# Nanobody design against a TrkA family protein

The target was a TrkA family protein from Eubacteriales, possibly a single domain.

Target sequence: MKIGIAGGREEADYLIGLLMKDKHRLIVINDDRTYCEHLAAEYDKISVVYGNPGSEEVLSDAGIRGADVMIALSGKDADNLEICQMAKQMFSVRKTVCMVKNPGNVEIFKELGIDQVISPVHILAQYLTQSS

Starting nanobody, numbered sequentially like the target: QVQLVESGGGLAKPGGSLRLSCVATGTIDSMSIVGWYRQAPGKDRELVAEILSGGEIDYADSVKGRFTISRDDAKNAVYLQMSDLKSEDTAVYYCNILVSTDKKYYSWLYNYWGQGTRVTVSS

All structures were computed, and effects on binding were judged from these predictions rather than measured.

## 1. Y106F

Binder Tyr106, in CDR3, lay against target Val49, Val58 and Asp61 and hydrogen-bonded to Asp61. With phenylalanine there, predicted affinity fell sharply from that of the starting design, which remained the incumbent. No reliable complex emerged. Phenylalanine lacks only the hydroxyl, so the bond to Asp61 probably mattered.

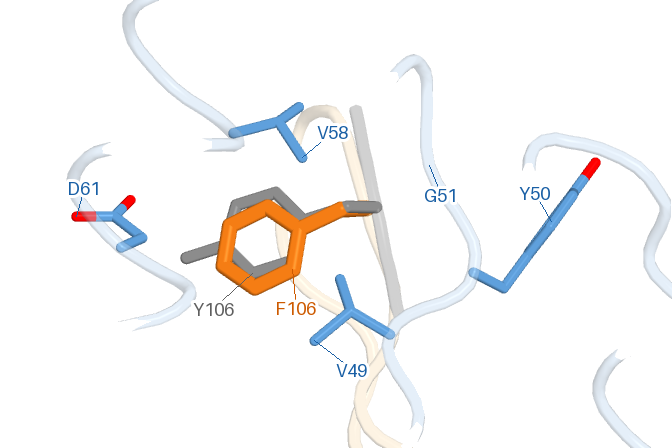
Y106F near target Val49, Val58 and Asp61, with the old side chain gray, the new one orange and target residues blue. Only one of the repeated predictions is pictured each time, with dashes for its possible hydrogen bonds; only those that persist from model to model count as bonds in the text.

## 2. L98W, L109V

In CDR3, Leu98 rested on the target helix at Glu37 and Ala40. Leu109 covered these residues and Cys36, and paired backbones with target Val48. The mutant was far inferior by the score and could not be docked with confidence. Tryptophan may have crowded the helix, or valine may have been too short to cover it.

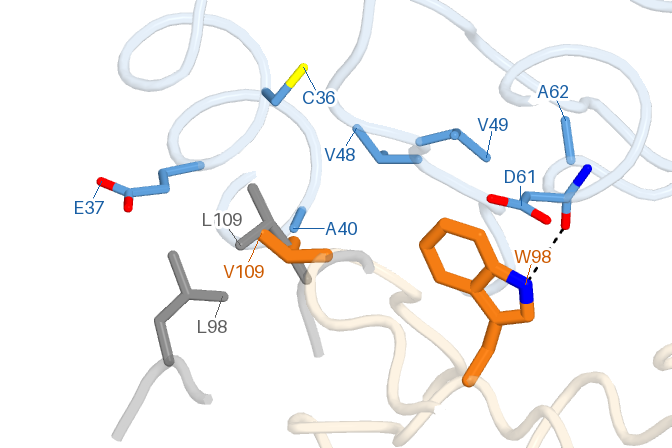
L98W and L109V with target Cys36, Glu37, Ala40 and Val48.

## 3. S53K, L98R, L109V

Ser53 in CDR2 hydrogen-bonded to target Glu37, beside the helix patch covered by the binder's two leucines. The modelled interaction got much weaker, and no dependable pose was found. Positive charges might seem suited to Glu37, but perhaps could not replace a short hydrogen bond and close nonpolar packing.

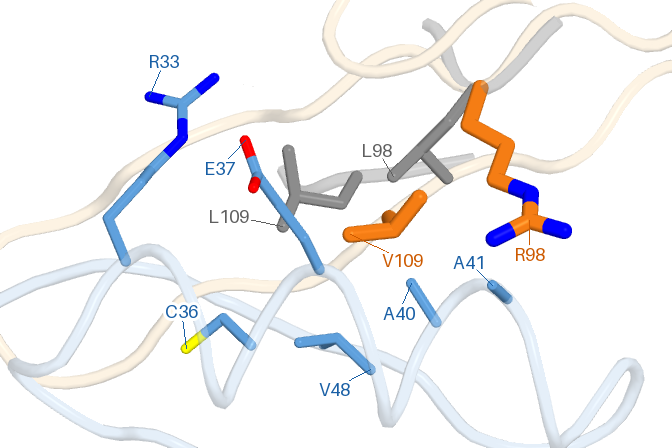
L98R and L109V overlaid on the incumbent's pose, near target Cys36, Glu37 and Ala40.

## 4. G54D, Y106T, S107T

Gly54 in CDR2 had no stable contact. Tyr106 bonded to target Asp61, while its neighbour Ser107 leaned on target Tyr50 and shared a backbone hydrogen bond with it. Predicted affinity rose, making this mutant the incumbent.

The threonines preserved their predecessors' contacts, and Asp54 made no lasting ones. Binder Tyr105 gained packing on target Glu57 and Val58 and a backbone bond to Asp61, although binder Ser100 lost its bond to target Arg33. Threonine favors extended backbones and may have settled CDR3 along the target strand, but no change was tested alone.

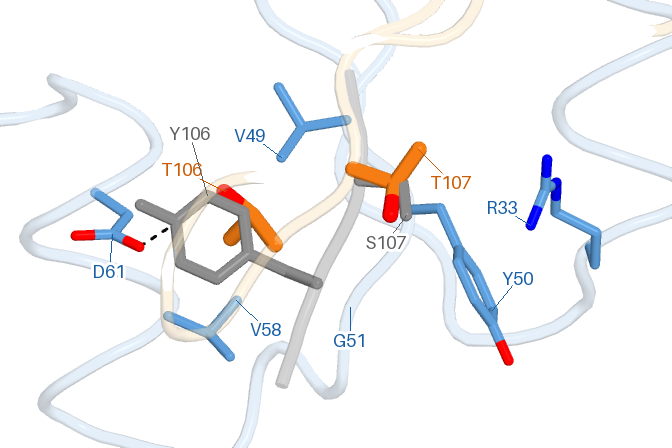
Y106T and S107T beside target Val49, Tyr50, Val58 and Asp61.

## 5. L98I, Y105F, L109R

Leu98 and Leu109 sat on the target helix, and Tyr105 touched target Glu57, Val58 and Asp61. Predicted affinity decreased steeply, and the nanobody's placement became uncertain. Ile98 and Phe105 were conservative, so the likeliest cause was the charge of Arg109 over target Cys36 and Ala40.

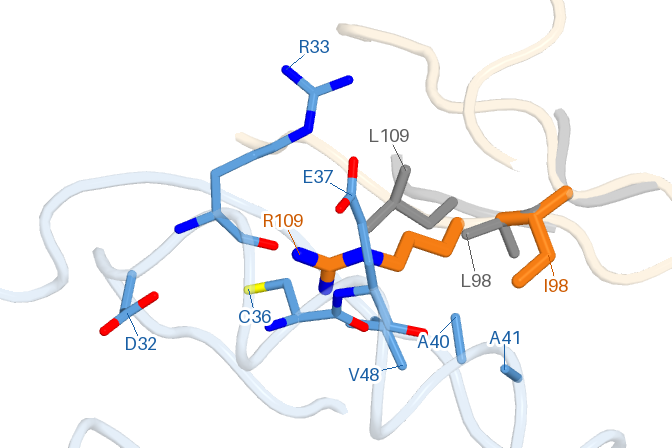
L98I and L109R superposed on the incumbent's pose, with target Cys36, Glu37 and Ala40.

## 6. T101E, L109F

Thr101 in CDR3 had no persistent contact, whereas Leu109 touched target Cys36, Glu37 and Ala40 and bonded to the Val48 backbone. The modelled interaction got stronger, and both changes were carried forward.

Phe109 kept the helix contacts and also packed against target Val48 and Tyr50, though without the backbone bond. Binder Tyr105 lost its Val58 contact and its bond to Asp61. Glu101 stayed off the target, so the gain plausibly came from the ring filling the space between helix and strand, although that change was not isolated.

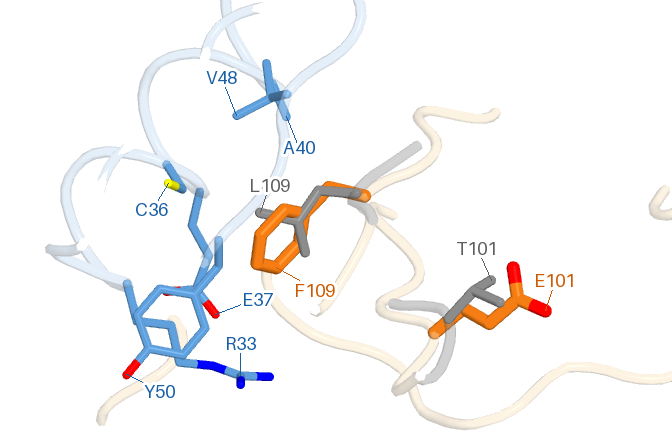
T101E and L109F with target Cys36, Glu37, Ala40, Val48 and Tyr50.

## 7. S53G, T106R

Ser53 hydrogen-bonded to target Glu37, and Thr106 bonded to target Asp61 while touching Val49 and Val58. By the score, the mutant was inferior to the incumbent. Arg106 kept the packing and formed a salt bridge with Asp61, but Gly53 only grazed Glu37. The missing serine hydroxyl, or arginine's greater flexibility, may have outweighed the new ion pair.

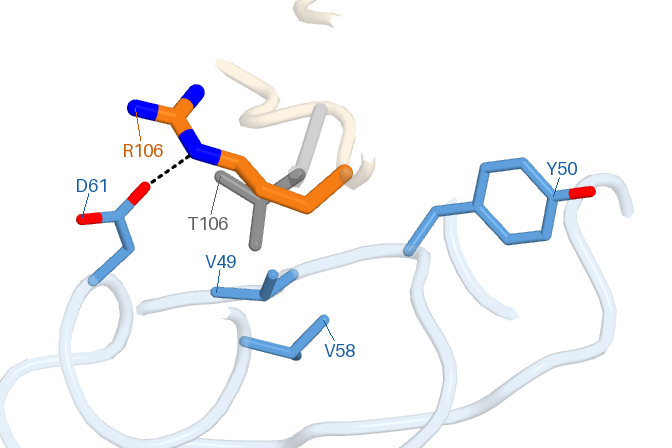
T106R among target Val49, Tyr50, Val58 and Asp61.

## 8. T106S, F109R

Thr106 lay against target Val49, Val58 and Asp61, and Phe109 spanned the target's helix and strand. A large fall in predicted affinity followed, with no trustworthy pose. Serine retained a hydroxyl but gave up a methyl group; putting arginine into the largely nonpolar site of Phe109 was probably the costlier change.

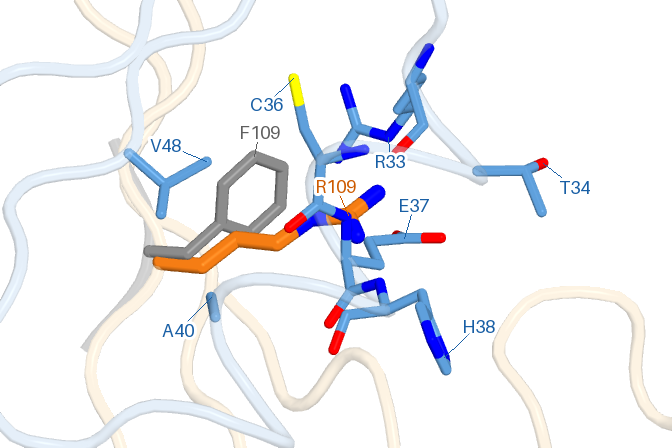
F109R laid onto the incumbent's pose, near target Cys36, Glu37, Ala40 and Val48.

## 9. I33P, L98E, F109N

Ile33 in CDR1, Leu98 and Phe109 all packed against target Glu37, the latter two also against Ala40. The modelled interaction became far weaker, leaving no credible complex to inspect. Proline could have distorted CDR1, glutamate could have repelled Glu37, and asparagine offered little nonpolar surface.

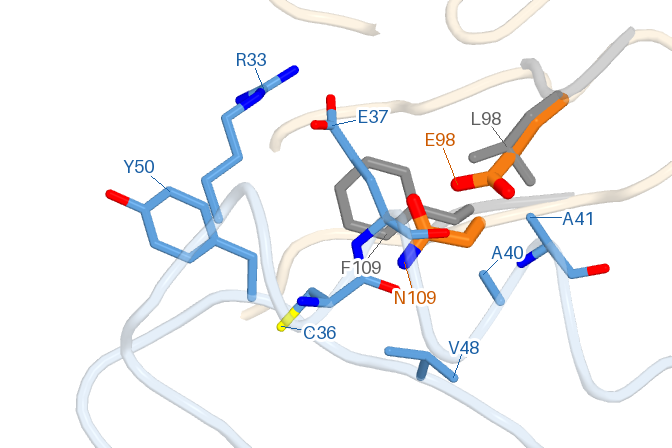
L98E and F109N placed on the incumbent's pose, with target Glu37, Ala40, Val48 and Tyr50.

## 10. I33Y, T107M

Ile33 touched target Glu37, and Thr107 met target Tyr50 through packing and a backbone bond. Predicted affinity decreased. Met107 held on to Tyr50 and reached target Arg33, but Tyr33 made no consistent contact. Losing the isoleucine's packing, or threonine's stiffness, may have cost more than contacts gained elsewhere in CDR3 returned.

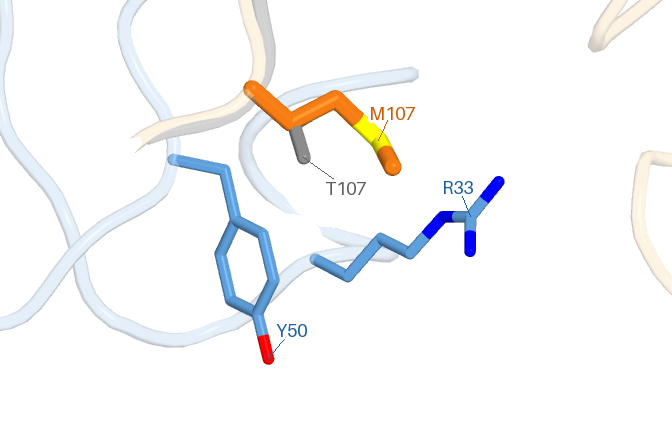
T107M next to target Arg33 and Tyr50.

## 11. S100E, N111R

In CDR3, Ser100 only brushed target Arg33, while Asn111 hydrogen-bonded to target Asp44 and the Ala41 backbone. This mutant proved inferior by the score.

Salt bridges formed from Glu100 to Arg33 and from Arg111 to Asp44. However, Glu100 also came near the like-charged target Glu37, binder Ile33 left Glu37, and Phe109 left target Tyr50. Repulsion and lost packing probably outweighed the bridges.

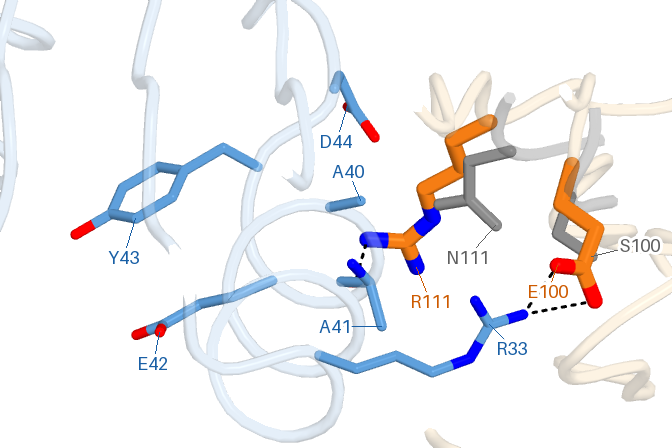
S100E and N111R with target Arg33, Ala41 and Asp44.

## 12. D102I, T107Y, F109W

Asp102 in CDR3 made marginal contact with target Arg33, Thr107 paired with target Tyr50, and Phe109 lay between helix and strand. Predicted affinity fell a long way.

Ile102 had no stable partner, and Tyr107 added packing and a hydrogen bond to Arg33. Trp109 reached Arg33 but lost target Val48, while binder Leu98 came off target Glu37. The larger rings may have fitted poorly, but the contacts did not explain so large a drop.

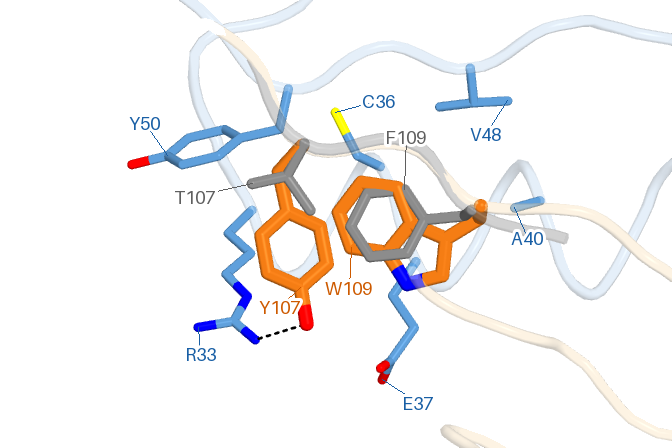
T107Y and F109W against target Arg33, Glu37, Val48 and Tyr50.

## 13. W108K

Trp108 in CDR3 rested on target Val49 and Ala62. With lysine in its place, predicted affinity increased, and the mutant became the incumbent.

Lys108 still packed on Val49 and now hydrogen-bonded to the backbone of target Asp61. Binder Tyr105 lost its Asp61 contact, but Asn111 gained a bond to the target's Ala40 backbone and framework Trp113 one to target Asp44. Lysine probably suited the site by combining a nonpolar stem with a hydrogen-bond donor at its tip.

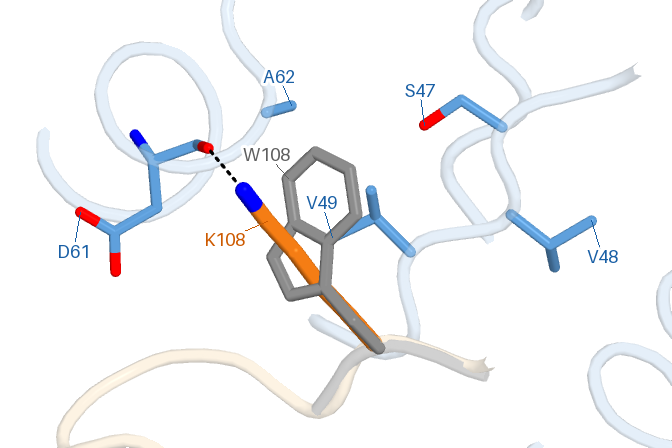
W108K near target Val49, Asp61 and Ala62.

## 14. D102G, F109R

In the new incumbent, Asp102 formed a salt bridge with target Arg33, and Phe109 still covered target Cys36, Ala40 and their neighbours. The modelled interaction weakened greatly, and no pose could be trusted. Glycine could not supply the bridge, but Arg109 was the stronger suspect, having accompanied the same result in mutants 5 and 8.

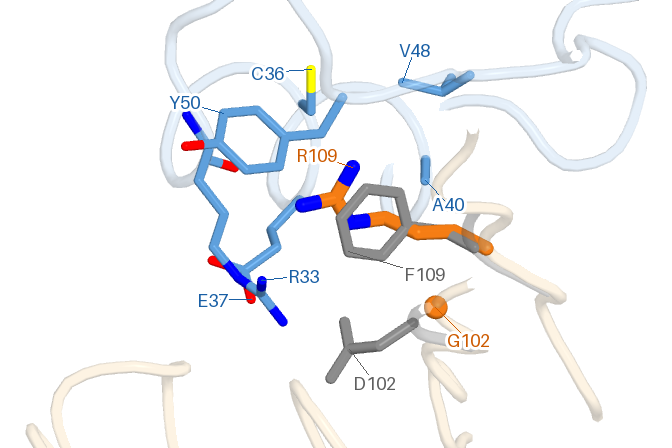
D102G and F109R overlaid on the incumbent's pose, with target Arg33, Cys36, Ala40 and Tyr50.

## 15. S32G

Ser32 in CDR1 hydrogen-bonded to target Glu37. Predicted affinity fell when it became glycine. Gly32 had no lasting contact, and binder Asn111 lost its bond to the target's Ala40 backbone. This lone change suggested that the serine hydroxyl helped anchor the nanobody on the helix.

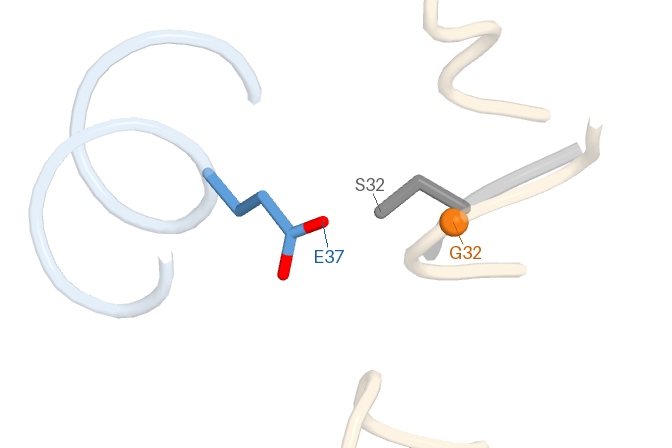
S32G beside target Glu37.

## 16. S53N, T107Q, N111T

Ser53 bonded to target Glu37, Thr107 to the backbone of target Tyr50, and Asn111 to target Asp44 and the backbone at Ala40 and Ala41. The score placed the mutant as greatly inferior.

Asn53 and Gln107 kept the existing bonds, and Gln107 also bonded to target Arg33. Thr111, however, merely packed where asparagine had hydrogen-bonded. The binder's Asp102 salt bridge, Thr106 hydrogen bond and Ile33 packing also vanished. These scattered losses probably explained the decline.

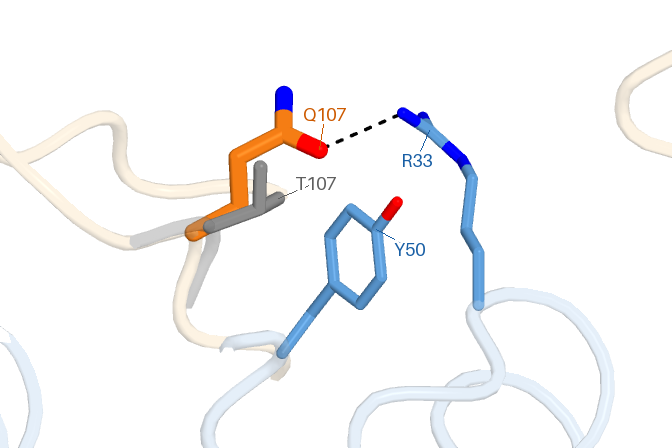
T107Q with target Arg33 and Tyr50.

## 17. F109D, N111R

Phe109 occupied the mostly nonpolar site between the target's helix and strand, and Asn111 bonded to target Ala40, Ala41 and Asp44. Predicted affinity decreased drastically, with no convincing pose. Arg111 had been compatible with docking in mutant 11, which pointed to Asp109, a charge likely to be buried near target Glu37.

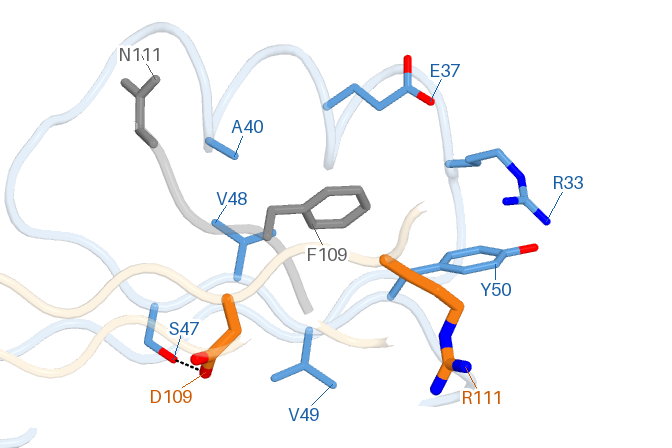
F109D and N111R with target Glu37, Ala40, Val48 and Tyr50.

## 18. L52A, L98M, Y105H

Leu52 in CDR2 skimmed target His38, Leu98 packed on target Glu37 and Ala40, and Tyr105 lay against target Glu57. The modelled interaction got weaker.

Ala52 had no steady partner, His105 stayed on Glu57, and Met98 extended to target Ala41. Binder Asn111 lost its bonds to the helix backbone, and Phe109 exchanged target Val48 for Arg33. The longer methionine may have displaced these neighbours.

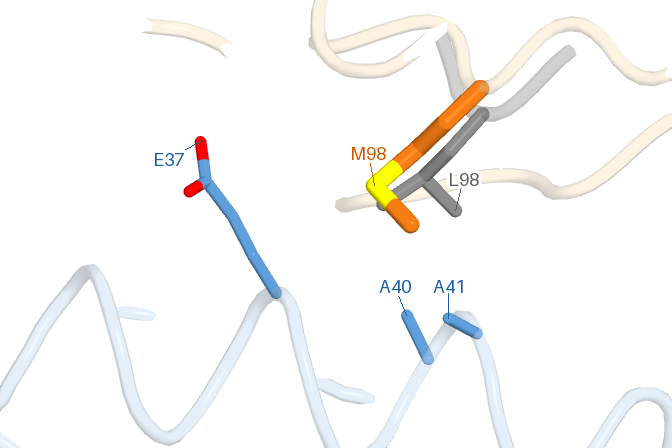
L98M against target Glu37, Ala40 and Ala41.

## The best design and what the predictions favor

Mutant 13 was best overall, carrying G54D, T101E, Y106T, S107T, W108K and L109F. It had a confidently modelled interface and was far superior to the start by the score.

Final sequence: QVQLVESGGGLAKPGGSLRLSCVATGTIDSMSIVGWYRQAPGKDRELVAEILSDGEIDYADSVKGRFTISRDDAKNAVYLQMSDLKSEDTAVYYCNILVSEDKKYTTKFYNYWGQGTRVTVSS

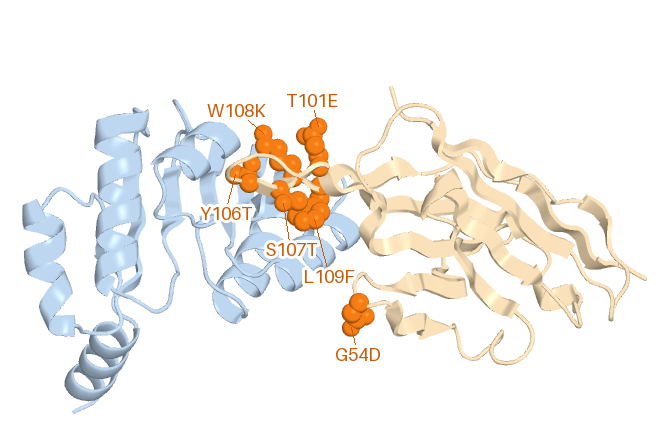
The final complex, with the target pale blue, the binder pale orange and side chains differing from the start as orange spheres.

The predictions favored a CDR3 running along the target's Val48 to Tyr50 strand. Phenylalanine at binder position 109 filled the space between strand and helix, with Leu98 beside it. Position 106 suited threonine, which could both pack on target Val49 and Val58 and bond to Asp61. Thr107 paired backbones with target Tyr50, and lysine was preferred to tryptophan at 108.

Around this core, the models favored small hydroxyl side chains at binder positions 32 and 53 for target Glu37, with Ile33 packing alongside. They also favored Asp102 opposite target Arg33, and the amide of Asn111 for target Asp44 and the helix backbone.

The predictions argued against charged or polar residues at 109, replacing Leu98, phenylalanine at 106, glycine at the serines facing Glu37, and acids near Glu37. Added salt bridges did not rescue mutants that lost packing or hydrogen bonds elsewhere. Only Y106F, W108K and S32G were tested singly, so the other preferences were less certain.